The target is the Spo0E like sporulation regulatory protein from Brevibacillus.

Target sequence: MSGILKHAPPIKDMVITLQQQLVVLVQEKGSFSHPTVVALSKELDEYVLQLQSQRFQQYKKSRQMEEREHC

Starting nanobody, numbered sequentially along the chain: EVQLVESGGGVVQPGGSLRLSCAASGFDISLYVMYWYRQAAGIERELIASINAIGYINYADSVKGRFTISRDNSENTMYLQMNSLRAEDTGLYYCVKGKGALRPPRDESDLDHWGQGTLVTVSS

Predicted structure:
């Protein structure tokens, strides 16, 4: 299996997809504590962390540009 | 950096209503469990309402039917509509961010950030 980095969907799209899958799975299992629901929720949380990291890096770049503009 | 700023607290008579707001910055509230906690003097903090990242809502029995949690993702703001207020609802109300998308089945270790709180006083 080659690396997953170059062809993965955008992180935001993965978050949306997993949220939709989680809604359906919770309805099907009837519980947030079901092992399958917990596993999918943890996967979603991992993508959310990646999205927040991506947004933070974009924020840092924007502040660096603002600092240069005010010099 | 994560910031949570509560507002809308005040003094109200029994039977009255208040709407609390929690303005969030530094993160997207739609991606996390968000909570309202309250603390009366001399009592441990009580979880009163939560809304998770897929829209599921839970209330403590003490407020069920009287309080309504909601959020406005375009304003990155969570709300608590409090109706039929009672003296026992007096306390400091906190907005809290969870670490993940769903409410965990257990303790406070999954709570990430707390606001400063807004005071609600219900007195005649």
């Amino acid at each position: 299996m080659s690396g997953i980095l170059k062809h993965a969907p955008p992180i935001k799209d993965m978050v949306i997809t997993l949220q939709q899958q989680l809604v359906v799975l919770v309805q099907e299992k009837g519980s947030f504590s079901h092992p399958t629901v917990v596993a999918l929720s943890k996967e979603l949380d991992e993508y959310v962390l990646q999205l927040q990291s991506q947004r933070f890096q974009q924020y840092k770049k924007s502040r660096q540009m603002e600092e240069r503009e005010h010099c | 950096e994560v910031q949570l700023v509560e507002s809308g607290g005040g003094v109200v008579q029994p039977g009255g209503s208040l709407r609390l707001s929690c303005a969030a910055s530094g993160f997207d509230i739609s991606l996390y469990v968000m909570y309202w906690y309250r603390q009366a003097a001399g009592i441990e903090r009580e979880l009163i309402a939560s809304i998770n990242a897929i829209g599921y809502i839970n209330y403590a029995d003490s407020v069920k039917g009287r309080f309504t949690i909601s959020r406005d993702n375009s304003e990155n703001t969570m709300y608590l509509q409090m109706n039929s207020l009672r003296a026992e609802d007096t306390g400091l109300y906190y907005c809290v961010k969870g670490k993940g998308a769903l409410r965990p089945p257990r303790d406070e270790s999954d709570l990430d950030h707390w606001g400063q709180g807004t005071l609600v006083t219900v007195s005649s």

All structures and effects described here are computed predictions, and none has been confirmed by experiment.

Y32L+G100H+A101I is predicted to weaken binding relative to the starting design. In that design, the binder's Tyr32 rests against target Val48, Gly100 grazes target Asp45, and Ala101 sits on target Leu44 while making a backbone hydrogen bond to Asp45. The mutant cannot be placed reliably on the target, so there are no new contacts to inspect, and no one mutation can be blamed.

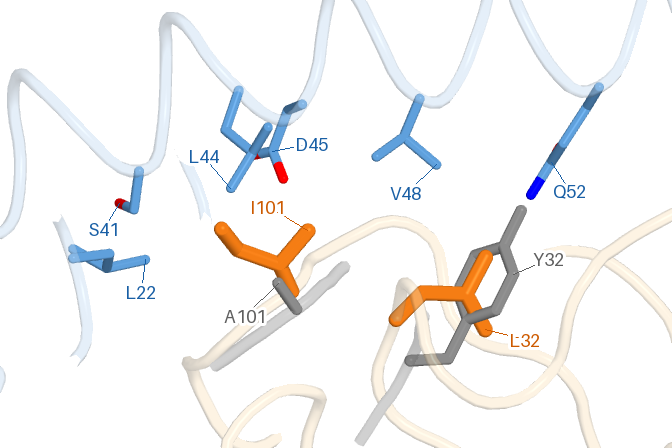
A101I and Y32L near target Leu44, Asp45 and Val48, with old side chains in gray, new ones in orange and target residues in blue. In every panel, a dashed line is a polar contact in that particular model; the discussion ignores those that don't recur across predictions.

G26D+F27V+G100R gives a predicted gain and becomes the current lead. In CDR3, Arg100 now lies against target Asp45, which glycine hardly reached. The CDR1 changes show little: Asp26 has no stable contact, and Val27 only brushes target Gln52, as Phe27 did. A long, positive side chain beside an acidic residue is the likeliest source of the gain, though it is not tested alone.

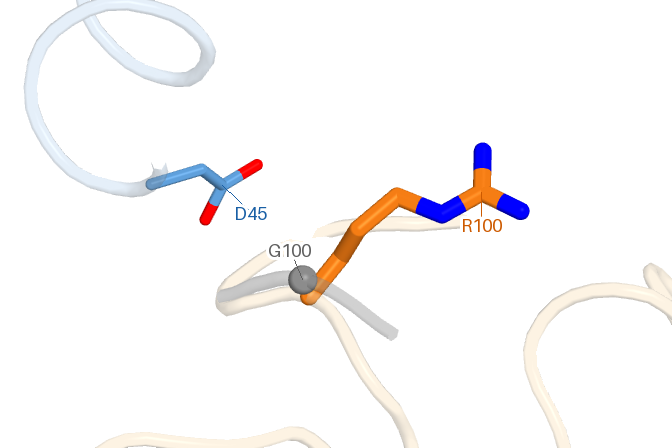
G100R beside target Asp45.

With L102Q, predicted binding is much weaker. Leu102 in CDR3 nestles among target Leu22, Phe32 and Ser41, and with glutamine there the complex has no dependable arrangement. Glutamine is of similar size, so the probable trouble is a polar amide in a mostly hydrophobic patch. This is a single mutation, so the loss belongs to position 102.

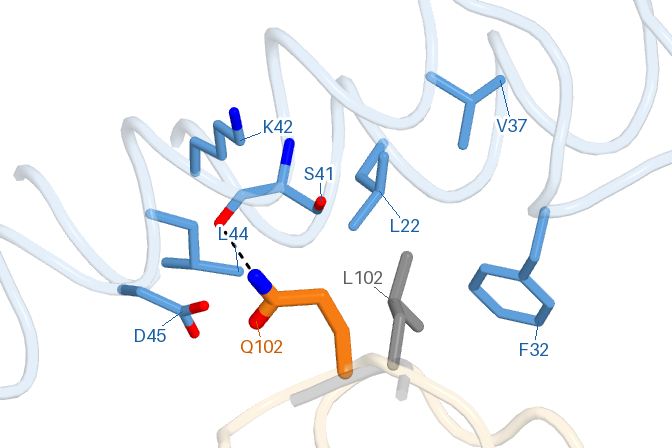
L102Q among target Leu22, Phe32, Ser41 and their neighbors.

A101V is predicted to strengthen binding and is carried forward. The binder's Ala101 contacted target Leu44 and made a backbone hydrogen bond to target Asp45. Valine keeps both and adds packing against target Ser41 and Asp45. Its two extra methyl groups seem to fill spare room along the helix without pulling the CDR3 backbone away.

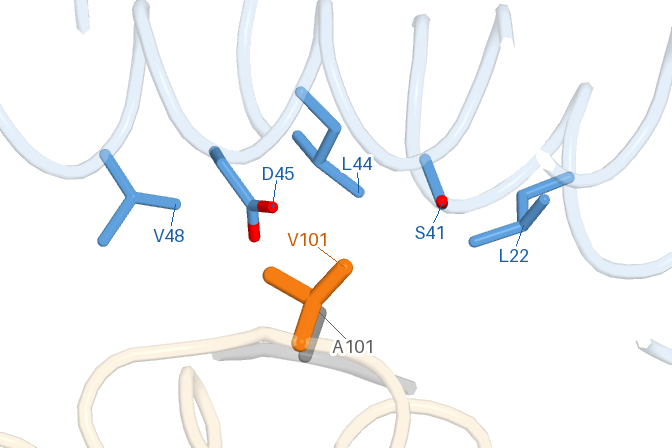
A101V against target Ser41, Leu44 and Asp45.

Y32L+N52F+I54Y brings a large predicted loss. In the current lead, Tyr32 covers target Val48, while in CDR2 Asn52 skims target Phe32 and Ile54 fits against target Leu22, Val23 and Val26. No trustworthy binding mode emerges for the mutant. Two new aromatic rings may crowd CDR2, but Y32L also appeared in an earlier losing mutant and could contribute.

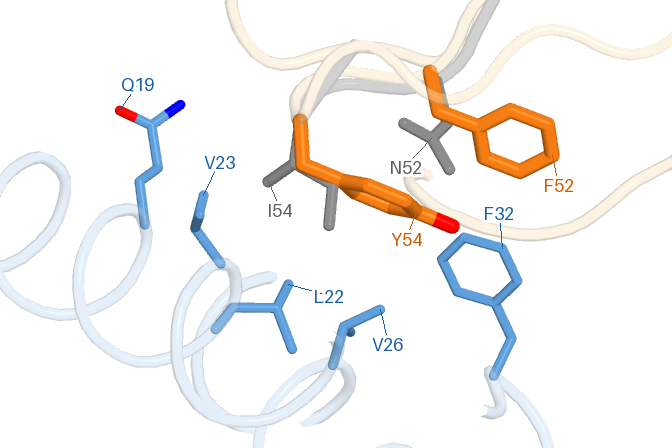
I54Y and N52F, overlaid on the earlier design's pose, near target Leu22, Val23, Val26 and Phe32.

D28W+N52E+R100Y is predicted to diminish binding sharply. It replaces the binder's Asp28, here in slight contact with target Arg55, puts a charge at position 52 near target Phe32, and takes Arg100 away from target Asp45. Each change is a plausible chemical mismatch, but the mutant's placement is too uncertain to tell them apart.

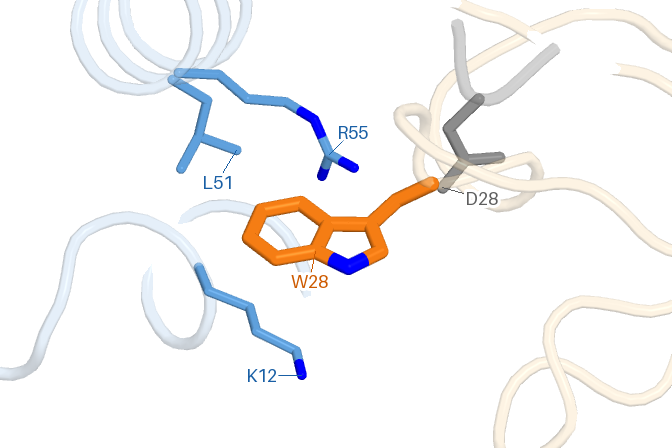
D28W with target Lys12, Leu51 and Arg55.

For K99D+R100G+R106S, predicted binding is weaker. Binder positions 99 and 106 have no lasting target contact before or after, whereas going back to Gly100 gives up most of the contact with target Asp45. That supports a useful role for Arg100. The mutant also removes three positive charges from CDR3 and adds a negative one, so broader electrostatics or loop shape may matter too.

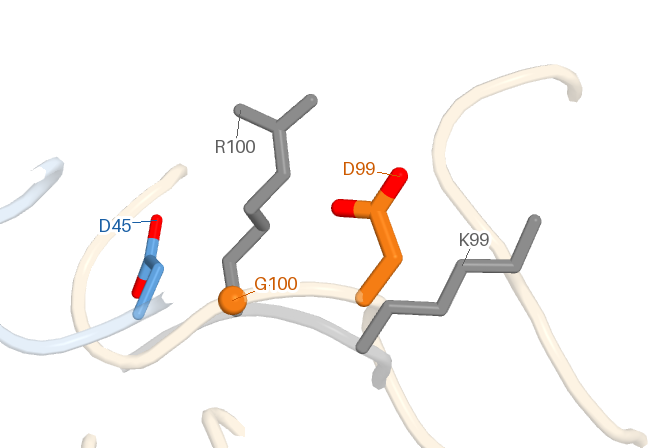
R100G and K99D with target Asp45.

Y32N+N52R+V101A comes out as a large predicted loss. The binder gives up the ring that covered target Val48, gains a long charged side chain near target Phe32, and loses the valine that lay along target Ser41, Leu44 and Asp45. Undoing A101V presumably costs something, but without a reliable complex the shares of the other mutations remain unknown.

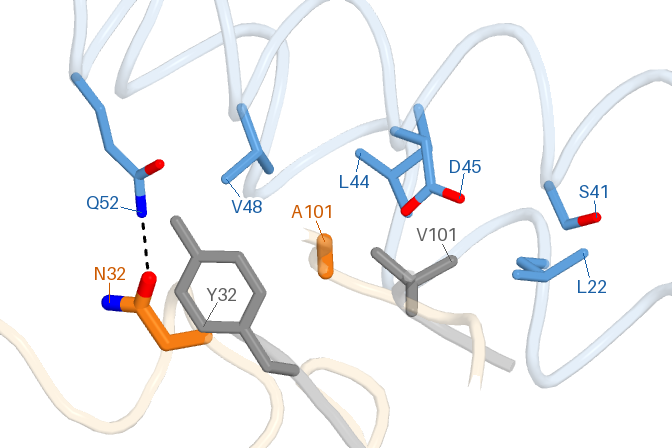
V101A and Y32N near target Ser41, Leu44, Asp45 and Val48.

D26Y+V27F+S30H is predicted to boost binding, and this mutant takes over as the current lead. Where Asp26 at most brushed target Gln52, Tyr26 lies against target Tyr59 and hydrogen bonds to it. The restored Phe27 only grazes target Gln52, and His30 touches target Gln19 as lightly as serine did. Tyr26 is therefore the best candidate for the gain, since it extends the interface along the target helix.

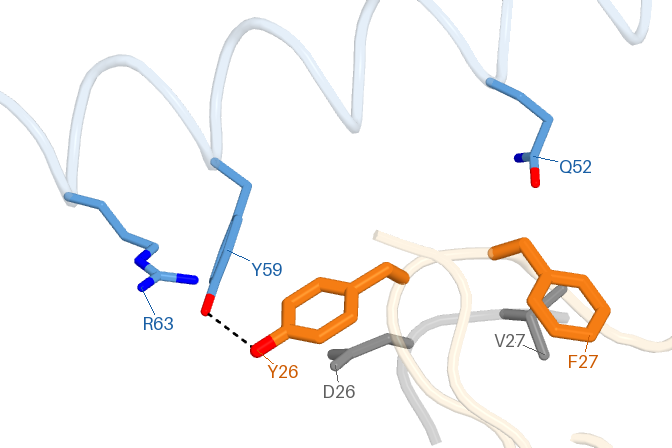
D26Y and V27F with target Gln52, Tyr59 and Arg63.

Y26W+I54L+R100L makes predicted binding far weaker. Tryptophan lacks the hydroxyl of Tyr26, which may supply the hydrogen bond to target Tyr59. Leu100 cannot form the salt bridge that Arg100 makes with target Asp45 in the current lead, and Leu54 changes the shape presented to target Leu22, Val23 and Val26. The mutant finds no convincing position on the target, so these are possible causes only.

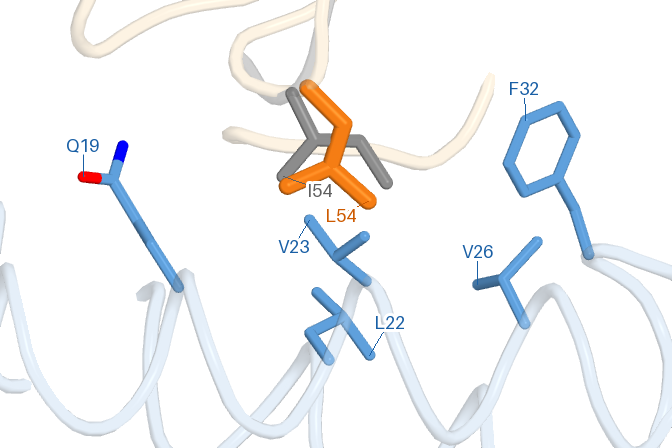
I54L facing target Leu22, Val23 and Val26.

A large predicted loss follows from Y26G+R103G+D110E. Gly26 loses both the packing and the hydrogen bond with target Tyr59, leaving a faint touch on target Gln52. Binder positions 103 and 110 make no steady contact either way, though they could shape CDR3. Elsewhere, the binder's Val101 slips off target Ser41, and its Ala53 gains a backbone hydrogen bond to target Gln19. The simplest reading is that the new bond cannot make up for the missing tyrosine.

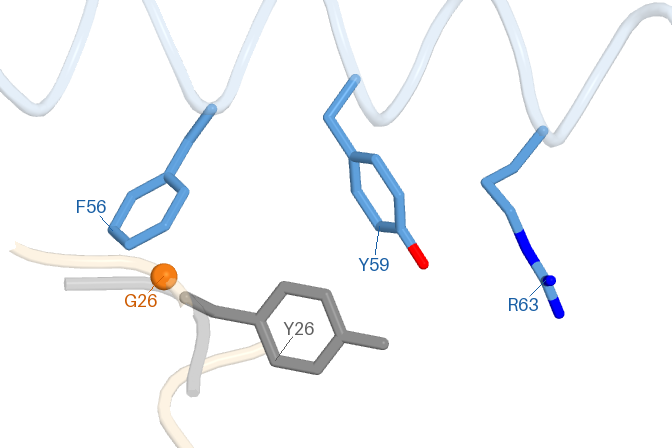
Y26G with target Phe56, Tyr59 and Arg63.

D28S alone is predicted to weaken binding greatly. In the current lead, Asp28 forms a salt bridge with target Arg55 and hydrogen bonds to target Gln52, including through the backbone. Ser28 retains only a glancing contact with Gln52. Serine is polar, but it is shorter and neutral, which suggests that this site needs the reach and charge of the carboxylate.

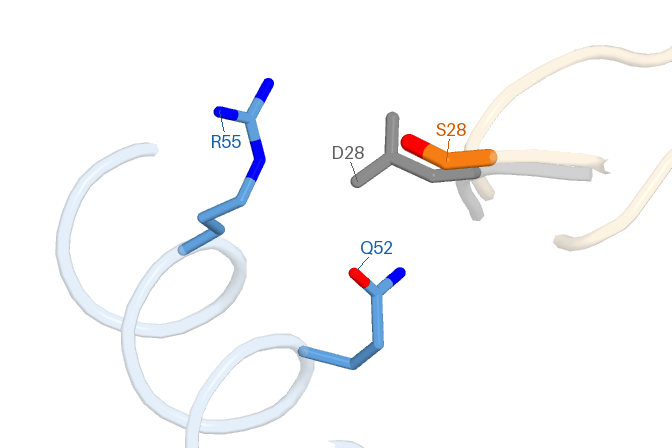
D28S beside target Gln52 and Arg55.

Predicted binding is also much weaker for D28N+L31N+R100H. Asparagine at 28 and a mostly neutral histidine at 100 are poorly suited to keeping the salt bridges with target Arg55 and Asp45, while Asn31 puts an amide where leucine met target Val48. The modelled complex is too uncertain to show which change matters most.

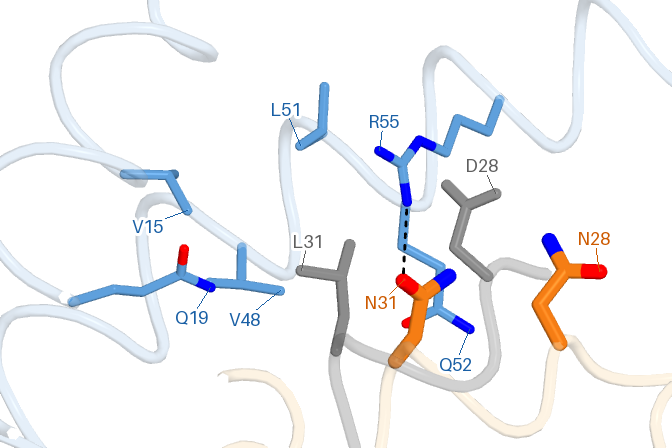
L31N and D28N near target Val48, Gln52 and Arg55.

D28G+L31G+I54L produces a large predicted loss, with no well-defined docking. The glycines strip away the binder side chains that engaged target Gln52, Arg55 and Val48, and they may loosen CDR1 as well. Given the D28S result, losing Asp28 could be enough, so this mutant says little about Leu54.

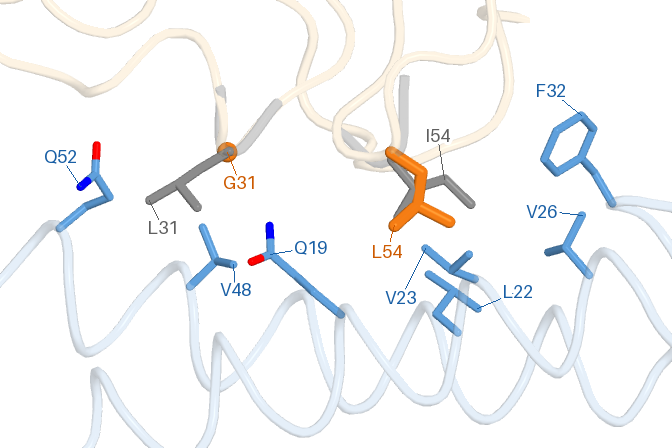
I54L and L31G, overlaid on the earlier design's pose, with target Leu22, Val23, Val26 and Val48.

Y26L+F27Y+L31F is predicted to diminish binding. Several contacts actually grow: Phe31 reaches target Val15 and Leu51 in addition to Val48, Tyr27 settles against target Gln52, and the binder's Ala53 gains a backbone hydrogen bond to target Gln19. Leu26 still meets target Tyr59 but no longer hydrogen bonds to it. That lost bond or strain from the larger ring at 31 may outweigh the additions, although the contacts do not fully explain the result.

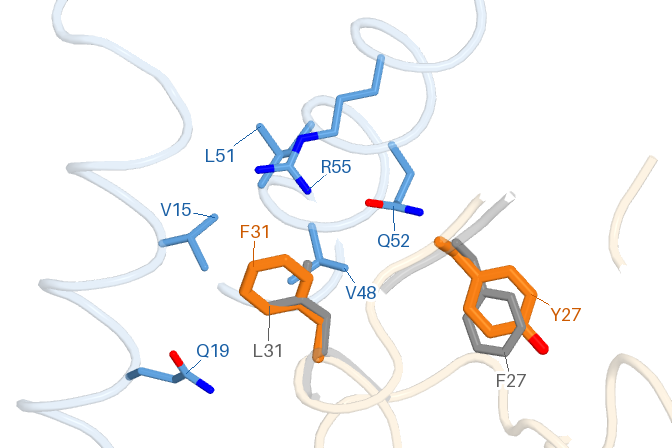
L31F and F27Y with target Val15, Val48, Leu51 and Gln52.

L31Q by itself leaves predicted binding far weaker. The binder's Leu31 makes a simple hydrophobic contact with target Val48, and the glutamine mutant has no credible bound arrangement. As at position 102, an amide appears to be a poor substitute on a nonpolar surface, even where the original contact looks modest.

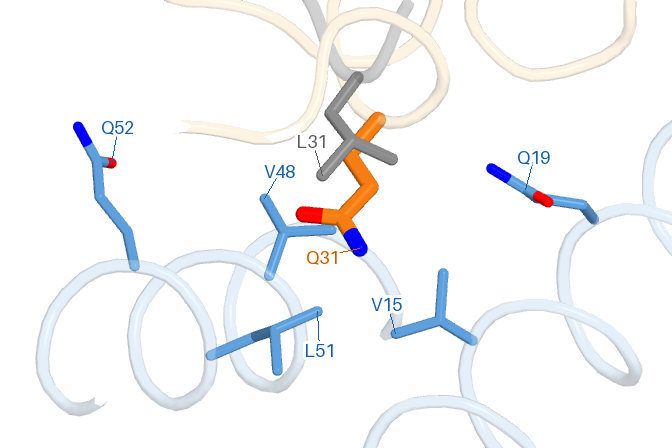
L31Q near target Val15, Val48 and Leu51.

I54L on its own leaves predicted binding essentially unchanged, and the current lead keeps isoleucine. Leu54 holds on to target Leu22 and Val23 but loses Val26. Meanwhile, the binder's Asp28 picks up target Phe56 and its Val101 loses target Ser41. Either aliphatic side chain seems to suit this patch, which points to the accompanying mutations as the cause of the earlier losses involving I54L.

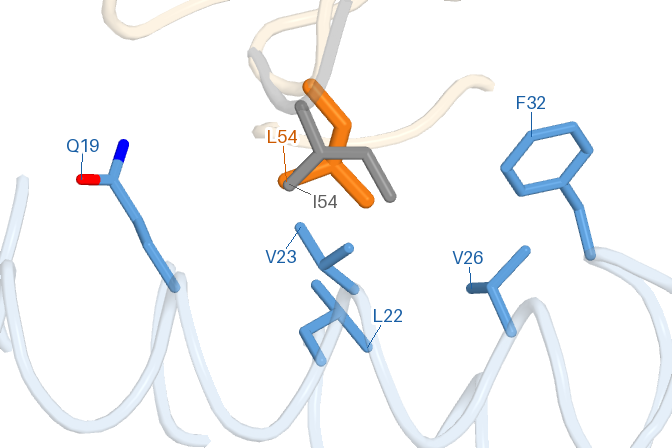
I54L beside target Leu22, Val23 and Val26.

D28N+L31Y+Y56R is predicted to weaken binding severely. It neutralizes the binder's partner for target Arg55 and puts a larger, more polar residue next to target Val48. It also replaces Tyr56 in CDR2, whose ring lies against target Val26 and Phe32, with a charged side chain. The mutant's orientation is unresolved, and the effect of Y56R cannot be separated from changes at two positions already shown to be sensitive.

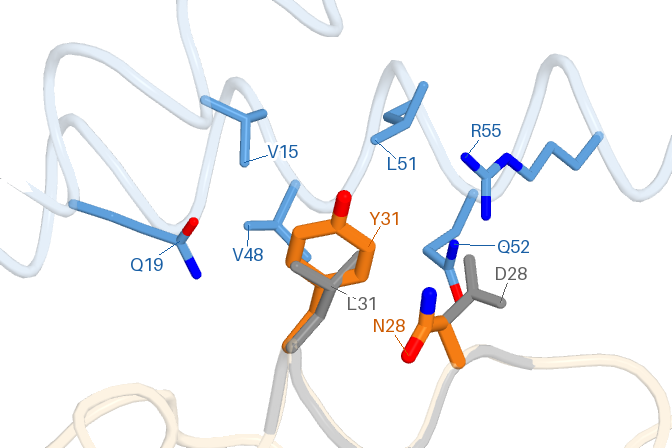
L31Y and D28N, overlaid on the earlier design's pose, near target Val48, Gln52 and Arg55.

N52T gives no clear predicted gain or loss and is not kept. Thr52 sits more fully against target Phe32 than the binder's asparagine did, but the added contact brings no evident benefit. Position 52 appears to tolerate at least this small, neutral replacement.

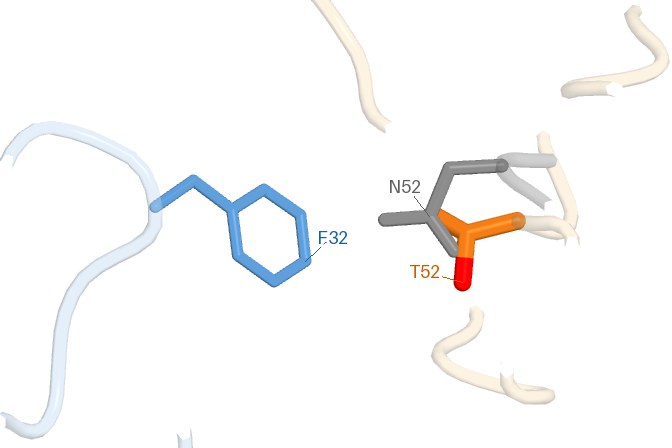
N52T next to target Phe32.

The best design overall is the lead established by D26Y+V27F+S30H. It differs from the start by G26Y+S30H+G100R+A101V, its predicted binding is much stronger, and its interface is modelled with confidence.

Final sequence: EVQLVESGGGVVQPGGSLRLSCAASYFDIHLYVMYWYRQAAGIERELIASINAIGYINYADSVKGRFTISRDNSENTMYLQMNSLRAEDTGLYYCVKGKRVLRPPRDESDLDHWGQGTLVTVSS

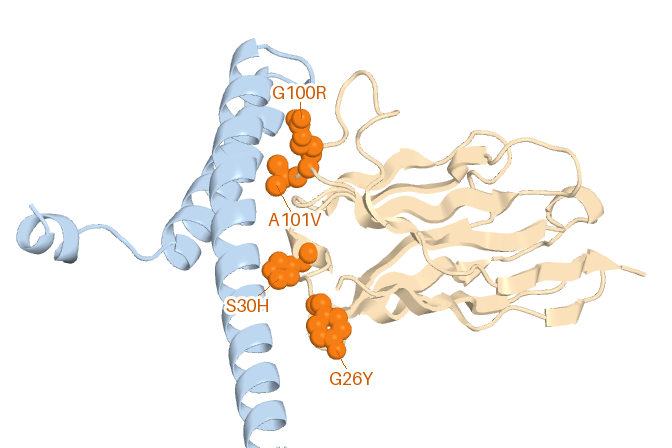
The whole final complex, with the target in pale blue, the binder in pale orange and side chains that differ from the start as orange spheres.

Against this target, the predictions favor hydrophobic packing supported by matched charges. The binder needs nonpolar side chains at 102, where leucine meets target Leu22, Phe32 and Ser41, and at 31, where leucine meets target Val48. Valine is preferred to alanine at 101, fitting along target Ser41, Leu44 and Asp45 while keeping the backbone hydrogen bond. Isoleucine or leucine serves at 54, against target Leu22 and Val23.

Among the polar contacts, the clearest case is for the binder's Asp28, paired with target Arg55 and Gln52. The predictions also favor Arg100 opposite target Asp45 and Tyr26 against target Tyr59, though that evidence comes from combined mutations. Tyr32, on target Val48 and Gln52, and Tyr56, on target Val26 and Phe32, look worth keeping, but neither is tested alone.

The changes to avoid, by these predictions, are polar replacements for Leu31 or Leu102 and loss of the charge at 28. Removing Arg100 or Tyr26 is probably costly too, and bulky or charged residues at 52 appear only in losing combinations. Extra contact alone does not ensure stronger predicted binding, so a new side chain should suit its patch of the target and preserve the hydrogen bonds and salt bridges already there.